# Nanobody substitutions against CheY from Cupriavidus

A loop tyrosine stood out at this site on the target, the chemotaxis protein CheY from Cupriavidus. The site also took in a short strand and a helix bearing acidic side chains. All structures and binding effects described here were computed rather than measured.

Target sequence: MVAVIDDDPTIVESISDLLASVGHATLCFATATALLECPYLDAIACLISDIRMPVINGWQLAAILQQRRPGLQVVLMTAHDPAECGTHALPPDSVRILRKPFEAQQLLSAVEHAIGSRR

Starting nanobody: QVQLVESGGGLVQVGGSLRLSCVVSGSFLRHSIMGWYRQAPGKRREMVADIFNDDLIYYAGSVKGRFTISRDNAKKTSYLQMNNVKPEDTGVYYCRLQYLDGYWGQGTQVTVSS

The two are predicted to dock like this:
């Protein structure tokens, strides 16, 4: 199961439909807090999250999840804003960056790699 | 605007069966979680069942084997089949939809008589 965090319903629906076309069920959230309160966090194999979010941004979320779910792979989506790419504390192999706009194959490859590495 | 309408509640005898339905009006998103929660008098609201799809369903331990959740995306409906009901199943049952935000129904009363 793949979790998707973005407050734009159009982006969430597009990503969810794409992942469903290759057999991945998705959980959709508008915020990092909603994900962290989800009782099914242990069922998530991969997280796709926007970086720029209020309260808890994508980098902060990845750091929290590294402690709660060390095997969880994270794909962070970024707008073209260098300030969002600040200093990274997480290991490179646990976090992948995907720049918006991205093609469907870029997303699928990132997710497939993340799920495959988890094996 | 998303609205959830429960139906099917009522009085049922111990050991009996009851089927609850929840219809979603407004926009429906097939990537949602549909669920049923319940609240007994003086207790906190608790999860009964959540369904993502036919292969990914969760039940509270107290209802596993007795209750079955299902969904029909074409009808925008979730169902809770309650079998072999017990007095502790008495309470207000709430339909839930989770997609980006959480949405709740108004609740339907289920009363199990001995």
């Amino acid at each position: 199961m793949v979790a998707v965090i973005d407050d734009d319903p159009t982006i969430v629906e597009s990503i969810s439909d794409l992942l469903a076309s290759v057999g991945h069920a998705t959980l959709c959230f508008a915020t990092a807090t909603a994900l962290l309160e989800c009782p099914y966090l242990d069922a998530i194999a991969c997280l796709i999250s926007d970086i720029r979010m209020p309260v808890i941004n994508g980098w902060q979320l990845a750091a929290i999840l590294q402690q709660r779910r060390p095997g969880l792979q994270v794909v962070l989506m970024t707008a073209h804003d260098p300030a969002e790419c600040g200093t990274h504390a997480l290991p490179p192999d646990s976090v992948r960056i995907l720049r918006k706009p991205f093609e469907a194959q870029q997303l699928l490859s990132a997710v497939e790699h993340a799920i495959g590495s988890r094996r | 605007q998303v609205q959830l309408v429960e139906s099917g509640g009522g009085l049922v005898q111990v050991g009996g069966s009851l089927r609850l339905s929840c219809v979603v009006s407004g926009s429906f998103l097939r990537h949602s979680i549909m669920g049923w929660y319940r609240q007994a008098p003086g207790k906190r609201r608790e999860m009964v069942a959540d369904i993502f799809n036919d292969d990914l369903i969760y039940y509270a331990g107290s209802v596993k084997g007795r209750f079955t959740i299902s969904r029909d995306n074409a009808k925008k409906t979730s169902y809770l089949q309650m079998n072999n009901v017990k007095p502790e199943d008495t309470g207000v049952y709430y339909c839930r939809l989770q997609y980006l935000d959480g949405y709740w129904g108004q609740g339907t009363q289920v009363t199990v008589s001995s």

Numbering is sequential along each chain and follows no antibody scheme. Initially, the binder's CDR1 met the helix, with Arg30 and His31 engaging target Asp17. In CDR2, Asp50, Phe52 and Tyr58 gathered around target Tyr40. In CDR3, Tyr99 and Leu100 lay against target Val12 and Cys28. Each variant was built on the best design so far, the baseline.

## Ile33→Leu + Met34→Ile + Asp54→Asn

With these substitutions, the binder's predicted hold tightened, and the variant became the baseline. Leu33 kept isoleucine's contact with target Leu27 and also reached Tyr40. Whereas Asp54 had lacked a steady partner, Asn54 hydrogen-bonded to the backbone of target Gly23 and rested on His24 and Ala25. Ile34 stayed off the interface, while binder Asn53 gained hydrogen bonds. The credit could not be divided among the three.

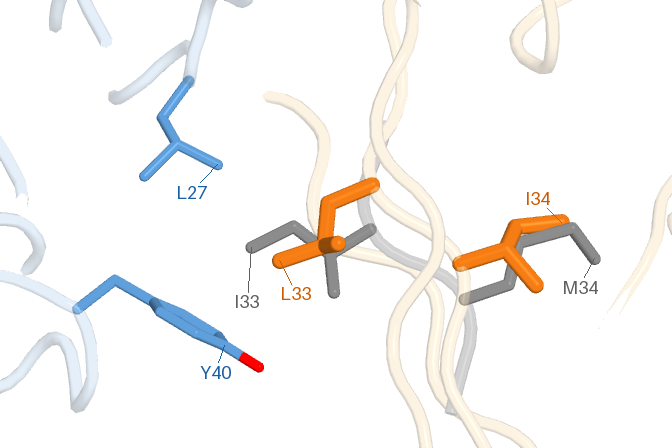
Ile33→Leu + Met34→Ile, with old side chains gray, new ones orange, and target Leu27 and Tyr40 blue. Here and below, any dashes link polar atoms that lie close in one sampled model; some don't hold up in repeat predictions, and the text doesn't count them.

## His31→Arg + Tyr58→Val

This pair was predicted to reduce affinity relative to the baseline and was dropped. Arg31 replaced histidine's hydrogen bond to target Asp17 with salt bridges to Glu13 and Asp17. Val58, however, kept target Tyr40 but lost Met1, and binder Leu100 lost a backbone hydrogen bond to target Ala30. Those losses may have outweighed the charge pairing.

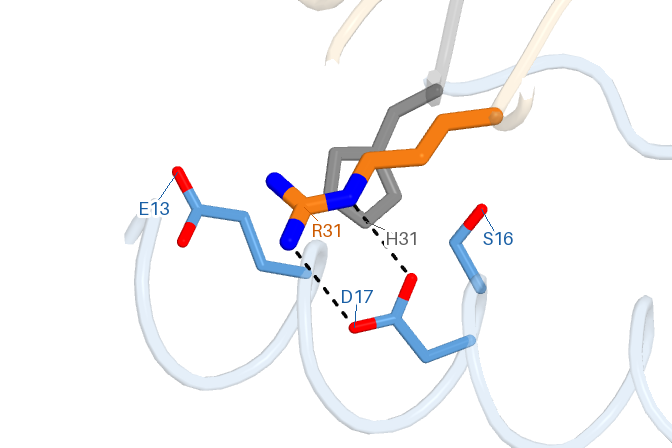
His31→Arg beside target Glu13, Ser16 and Asp17.

## Asn53→Asp

The Asn53→Asp variant was expected to bind less tightly than the baseline, and it could not be placed reliably. Asn53 had hydrogen-bonded to target Ser16 and Thr26, including the latter's backbone. Aspartate adds a charge and lacks the amide donor, either of which might have upset that arrangement.

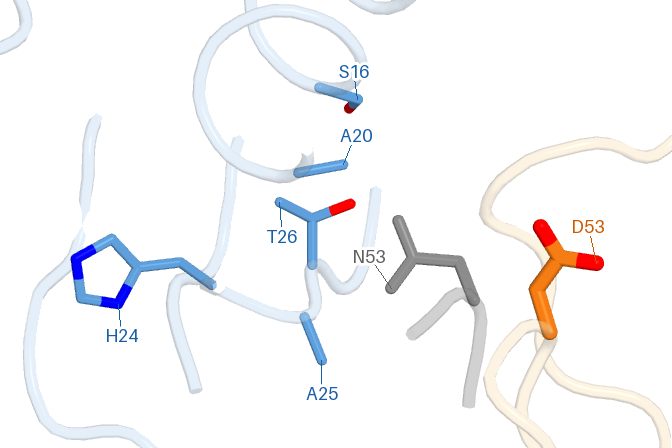
Asn53→Asp near target Ser16, Ala25 and Thr26.

## His31→Arg + Asp55→Gly

This variant came out ahead of the baseline in the prediction and replaced it. Arg31 again traded histidine's hydrogen bond for salt bridges to target Glu13 and Asp17, a natural match for an acidic helix, this time with binder Tyr58 intact. Position 55 made no steady contact before or after, but glycine could have helped by easing the CDR2 turn.

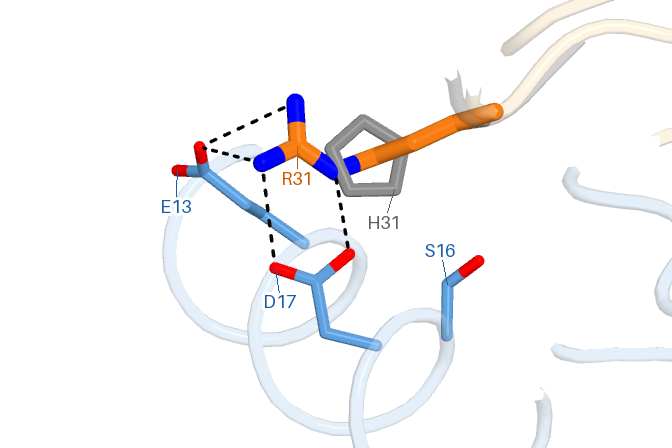
His31→Arg with target Glu13, Ser16 and Asp17.

## Phe28→Thr

With Phe28→Thr, the modelled grip tightened, and threonine was carried forward. Neither side chain touched the target steadily. Binder Asn53 gained packing against target Thr26, while binder Leu100 lost packing against target Cys28 and Phe29. These shifts did not explain the gain.

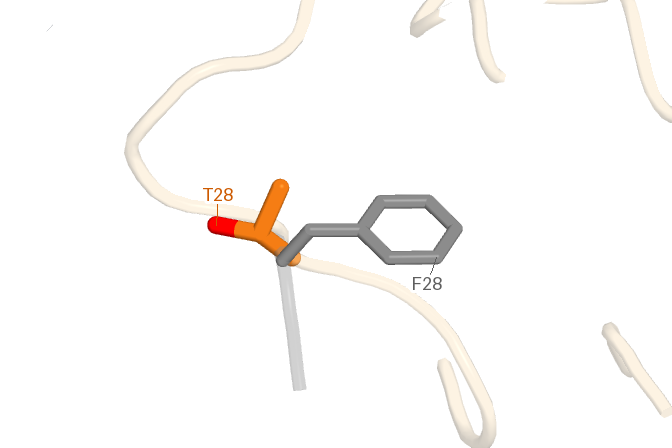
Phe28→Thr, with no target residue close enough to draw.

## Leu29→Phe + Leu100→Gly

Compared with the baseline, this pair was predicted to reduce affinity sharply. Binder position 29 remained out of contact. Leu100 had leaned on target Val12 and formed backbone hydrogen bonds with Cys28 and Ala30, whereas Gly100 only grazed the strand and its surroundings. Glycine probably both removed hydrophobic contact and loosened the loop.

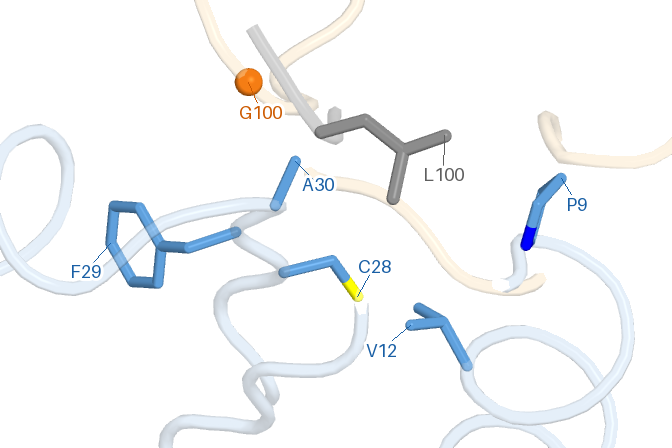
Leu100→Gly near target Val12, Cys28 and Ala30.

## Asp50→Tyr + Asn54→Val

This variant was expected to bind far less tightly than the baseline, and no convincing complex emerged. Asp50 had hydrogen-bonded to target Tyr40, and Asn54 had sat against target His24 and Ala25. Crowding by the new ring or loss of the amide could have been responsible.

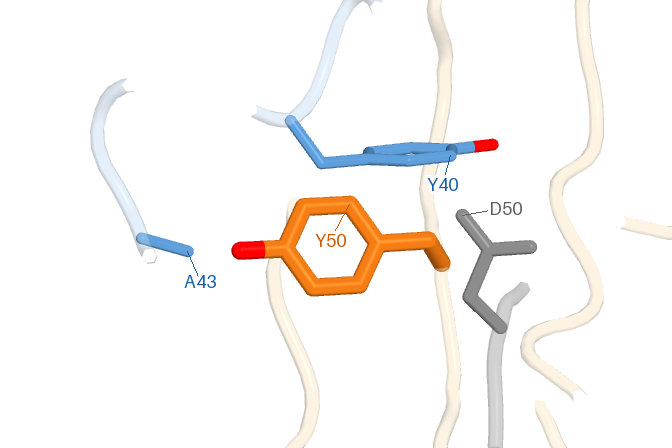
Asp50→Tyr beside target Tyr40 and Ala43.

## Arg30→Tyr + Tyr58→Ile + Tyr99→Arg

The prediction put this variant far behind the baseline. It replaced the binder's Arg30 salt bridge to target Asp17, the ring against target Tyr40, and the ring against target Val12 and Cys28. Arginine seemed ill suited to that last, nonpolar patch, but the binding geometry was too uncertain to show a cause.

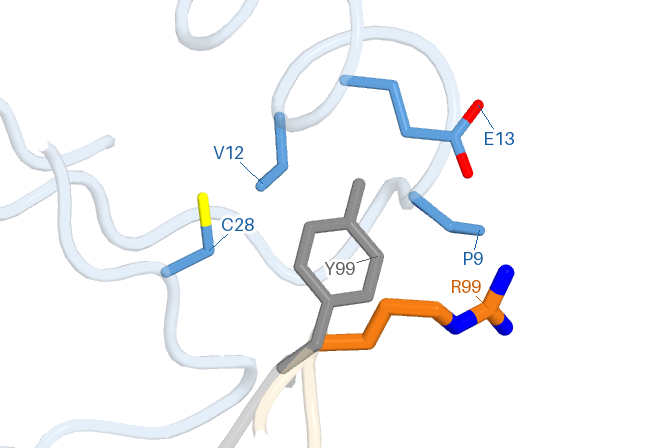
Tyr99→Arg near target Val12, Glu13 and Cys28.

## Leu33→Asn + Asn54→Asp + Tyr58→Glu

With these three, the computed hold loosened greatly, leaving no dependable placement. Leu33 had covered target Leu27 and, together with binder Tyr58, target Tyr40, so polar replacements plausibly spoiled a hydrophobic cluster. Asn54, which had met target His24 and Ala25, also reverted to the originally unengaged aspartate.

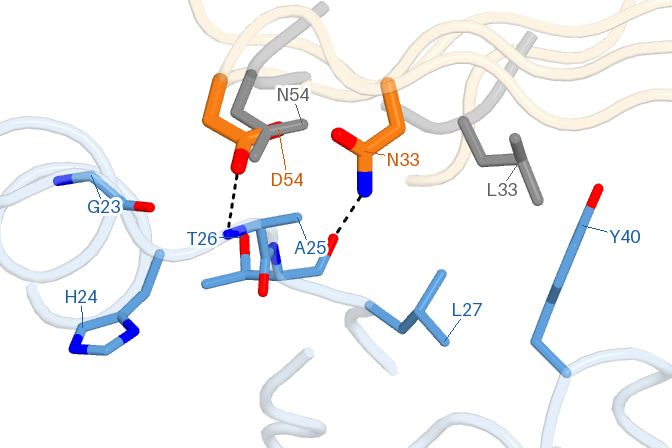
Leu33→Asn + Asn54→Asp with target His24, Ala25, Leu27 and Tyr40.

## Tyr99→Thr

Tyr99→Thr was predicted to cut affinity far below the baseline's. Tyrosine had spanned target Val12 and Cys28, while threonine held no steady contact and was probably too short to reach. Binder Leu33 also lost target Tyr40, suggesting that the disturbance spread beyond CDR3.

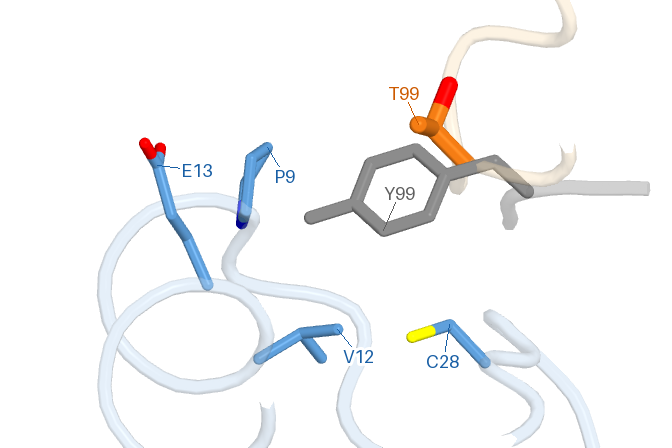
Tyr99→Thr near target Val12 and Cys28.

## Tyr99→Ser

The serine variant was expected to bind much more weakly than the baseline. Ser99 lost target Val12 and merely brushed Cys28, and the salt bridge from binder Arg30 to target Asp17 disappeared. A hydroxyl without the ring was apparently insufficient.

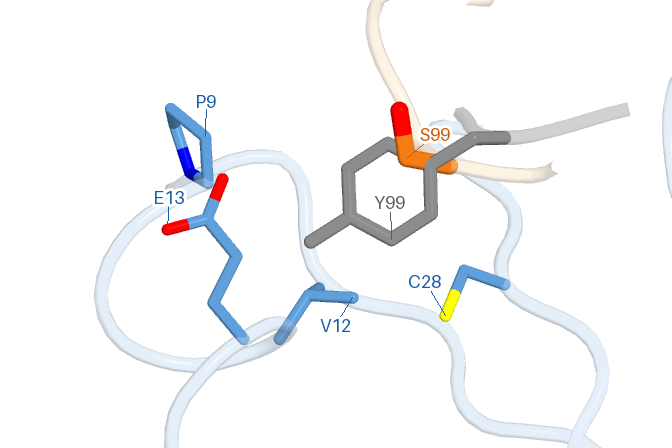
Tyr99→Ser near target Val12 and Cys28.

## Asn54→Leu + Tyr58→Arg + Tyr99→Leu

In the calculation, this variant fell far behind the baseline and had no trustworthy binding mode. The original side chains had touched target His24 and Ala25, Tyr40, and Val12 and Cys28, respectively. With all three patches altered, leucine at binder position 99 could not be judged alone.

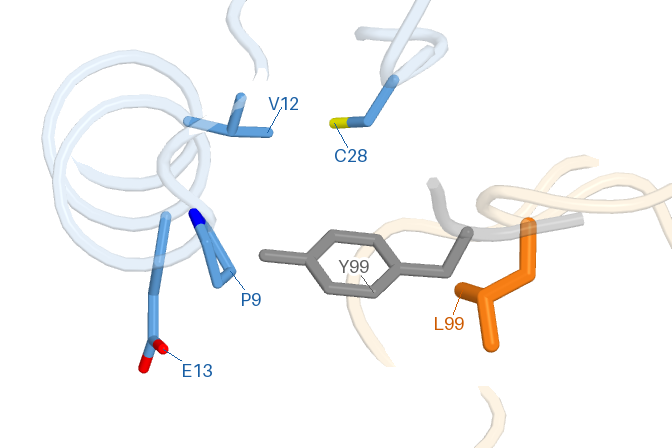
Tyr99→Leu near target Val12 and Cys28.

## Asp50→Phe

With Asp50→Phe, the predicted hold weakened greatly, and the complex could not be modelled with confidence. Phenylalanine could not reproduce aspartate's hydrogen bond to target Tyr40. Together with the earlier tyrosine variant, this suggested a position suited to a small polar group and short of room for a ring.

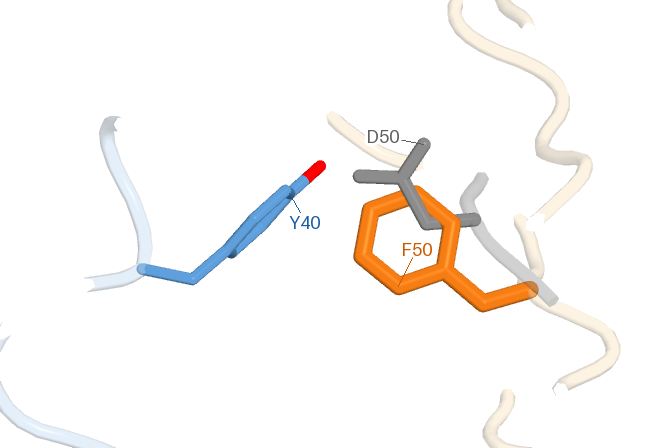
Asp50→Phe beside target Tyr40.

## Leu29→Phe + Arg31→His + Leu100→Gly

These substitutions were predicted to lower affinity relative to the baseline. His31 hydrogen-bonded to target Asp17 but lacked arginine's salt bridges, and Phe29 made no steady contact. Gly100 kept the backbone bond to target Cys28 while losing Val12 and Ala30. That surviving bond might explain why the loss was milder than with Leu29→Phe + Leu100→Gly alone. The comparison also cautioned against assuming that arginine always beat histidine at position 31.

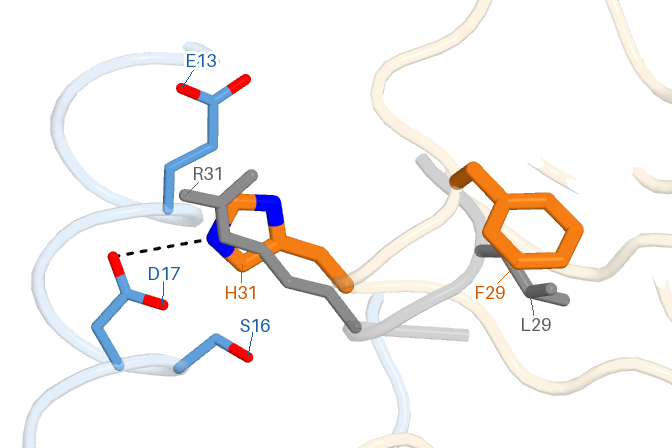
Leu29→Phe + Arg31→His with target Glu13, Ser16 and Asp17.

## Arg31→Pro + Ile57→Thr + Gly102→Ala

This variant was expected to bind far less tightly than the baseline. Pro31 gave up the salt bridges to target Glu13 and Asp17 and found no other partner, while binder positions 57 and 102 stayed out of contact. Proline, uncharged and restrictive of the backbone, was the likeliest cause, though it was never tried alone.

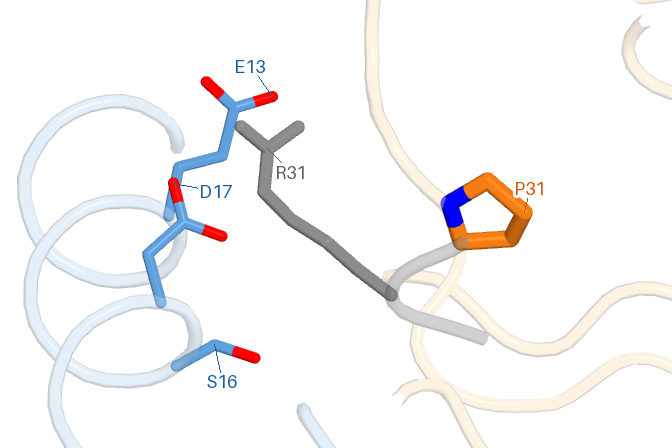
Arg31→Pro beside target Glu13, Ser16 and Asp17.

## Leu100→Ile

Leu100→Ile came out far behind the baseline in the prediction. Isoleucine still touched target Val12 and kept the backbone bond to Cys28, but its bond to Ala30 gave way to simple packing. Branching next to the main chain may have disturbed the pairing with the target strand.

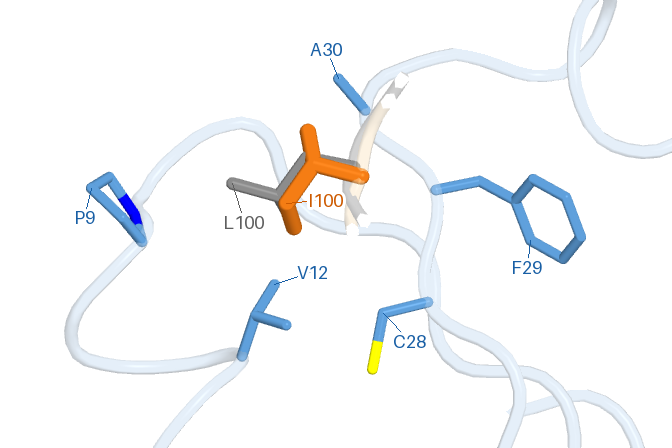
Leu100→Ile near target Val12, Cys28 and Ala30.

## Tyr99→Val

With Tyr99→Val, the modelled grip loosened greatly, and the binder's position became uncertain. Valine presumably lacked tyrosine's reach across target Val12 and Cys28, so hydrophobicity alone did not seem enough.

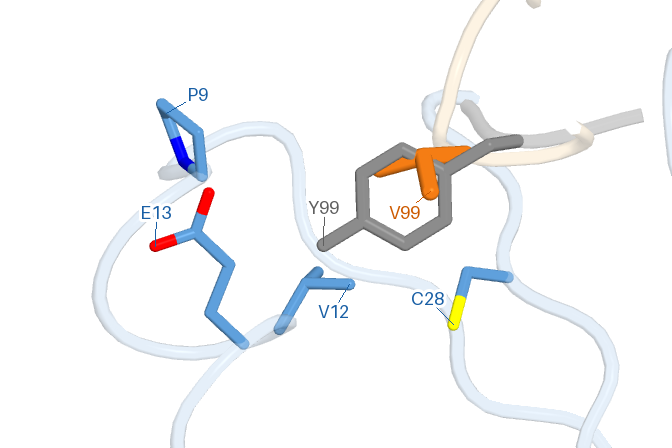
Tyr99→Val near target Val12 and Cys28.

## Gly102→Ala

Compared with the baseline, Gly102→Ala was predicted to enhance affinity, and it was kept. Neither residue met the target steadily, so contacts offered no explanation, although alanine might have stiffened the base of CDR3. Its benefit had not been apparent in the earlier variant containing Pro31.

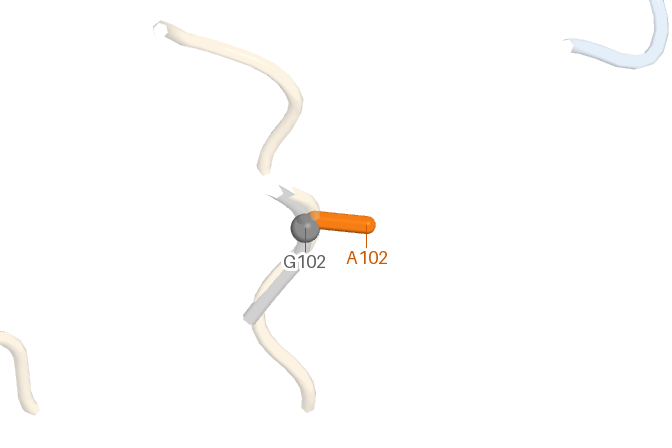
Gly102→Ala, with no target residue close enough to draw.

## The resulting design and the target's preferences

The best design combined Phe28→Thr + His31→Arg + Ile33→Leu + Met34→Ile + Asp54→Asn + Asp55→Gly + Gly102→Ala. It was predicted to bind far better than the start, with a confidently modelled interface.

Final nanobody: QVQLVESGGGLVQVGGSLRLSCVVSGSTLRRSLIGWYRQAPGKRREMVADIFNNGLIYYAGSVKGRFTISRDNAKKTSYLQMNNVKPEDTGVYYCRLQYLDAYWGQGTQVTVSS

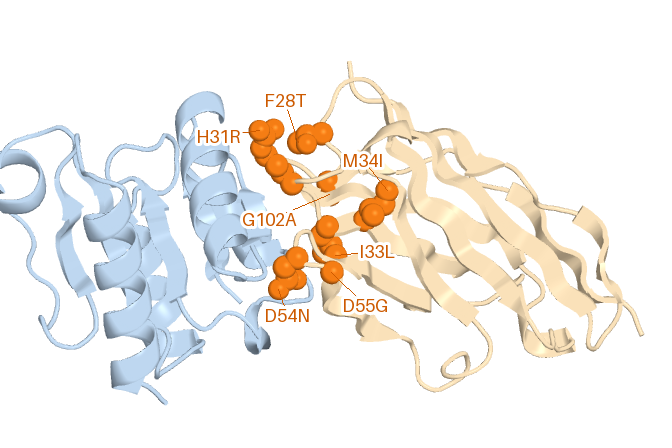
The final complex, with the target pale blue, the binder pale orange, and side chains that differ from the start as orange spheres.

Opposite the target's acidic Glu13 and Asp17, the predictions favored positive charge in CDR1, supplied by Arg30 and Arg31, although neither was varied alone. Around target Leu27 and Tyr40, they favored hydrophobic and aromatic packing from binder Leu33, Phe52 and Tyr58, with the small Asp50 providing a hydrogen bond. Along target Gly23 to Thr26, they favored the neutral amides of binder Asn53 and Asn54 over aspartates, most clearly at 53.

In CDR3, the preference was for the long aromatic Tyr99 across target Val12 and Cys28, and for Leu100 with its backbone paired to target Cys28 and Ala30. Binder Gln98 added a hydrogen bond to the same strand. The predictions argued against rings at binder position 50, short side chains at 99, isoleucine at 100, and probably glycine at 100 and proline at 31. They also rewarded Thr28 and Ala102, so binder positions without steady target contact were worth varying too.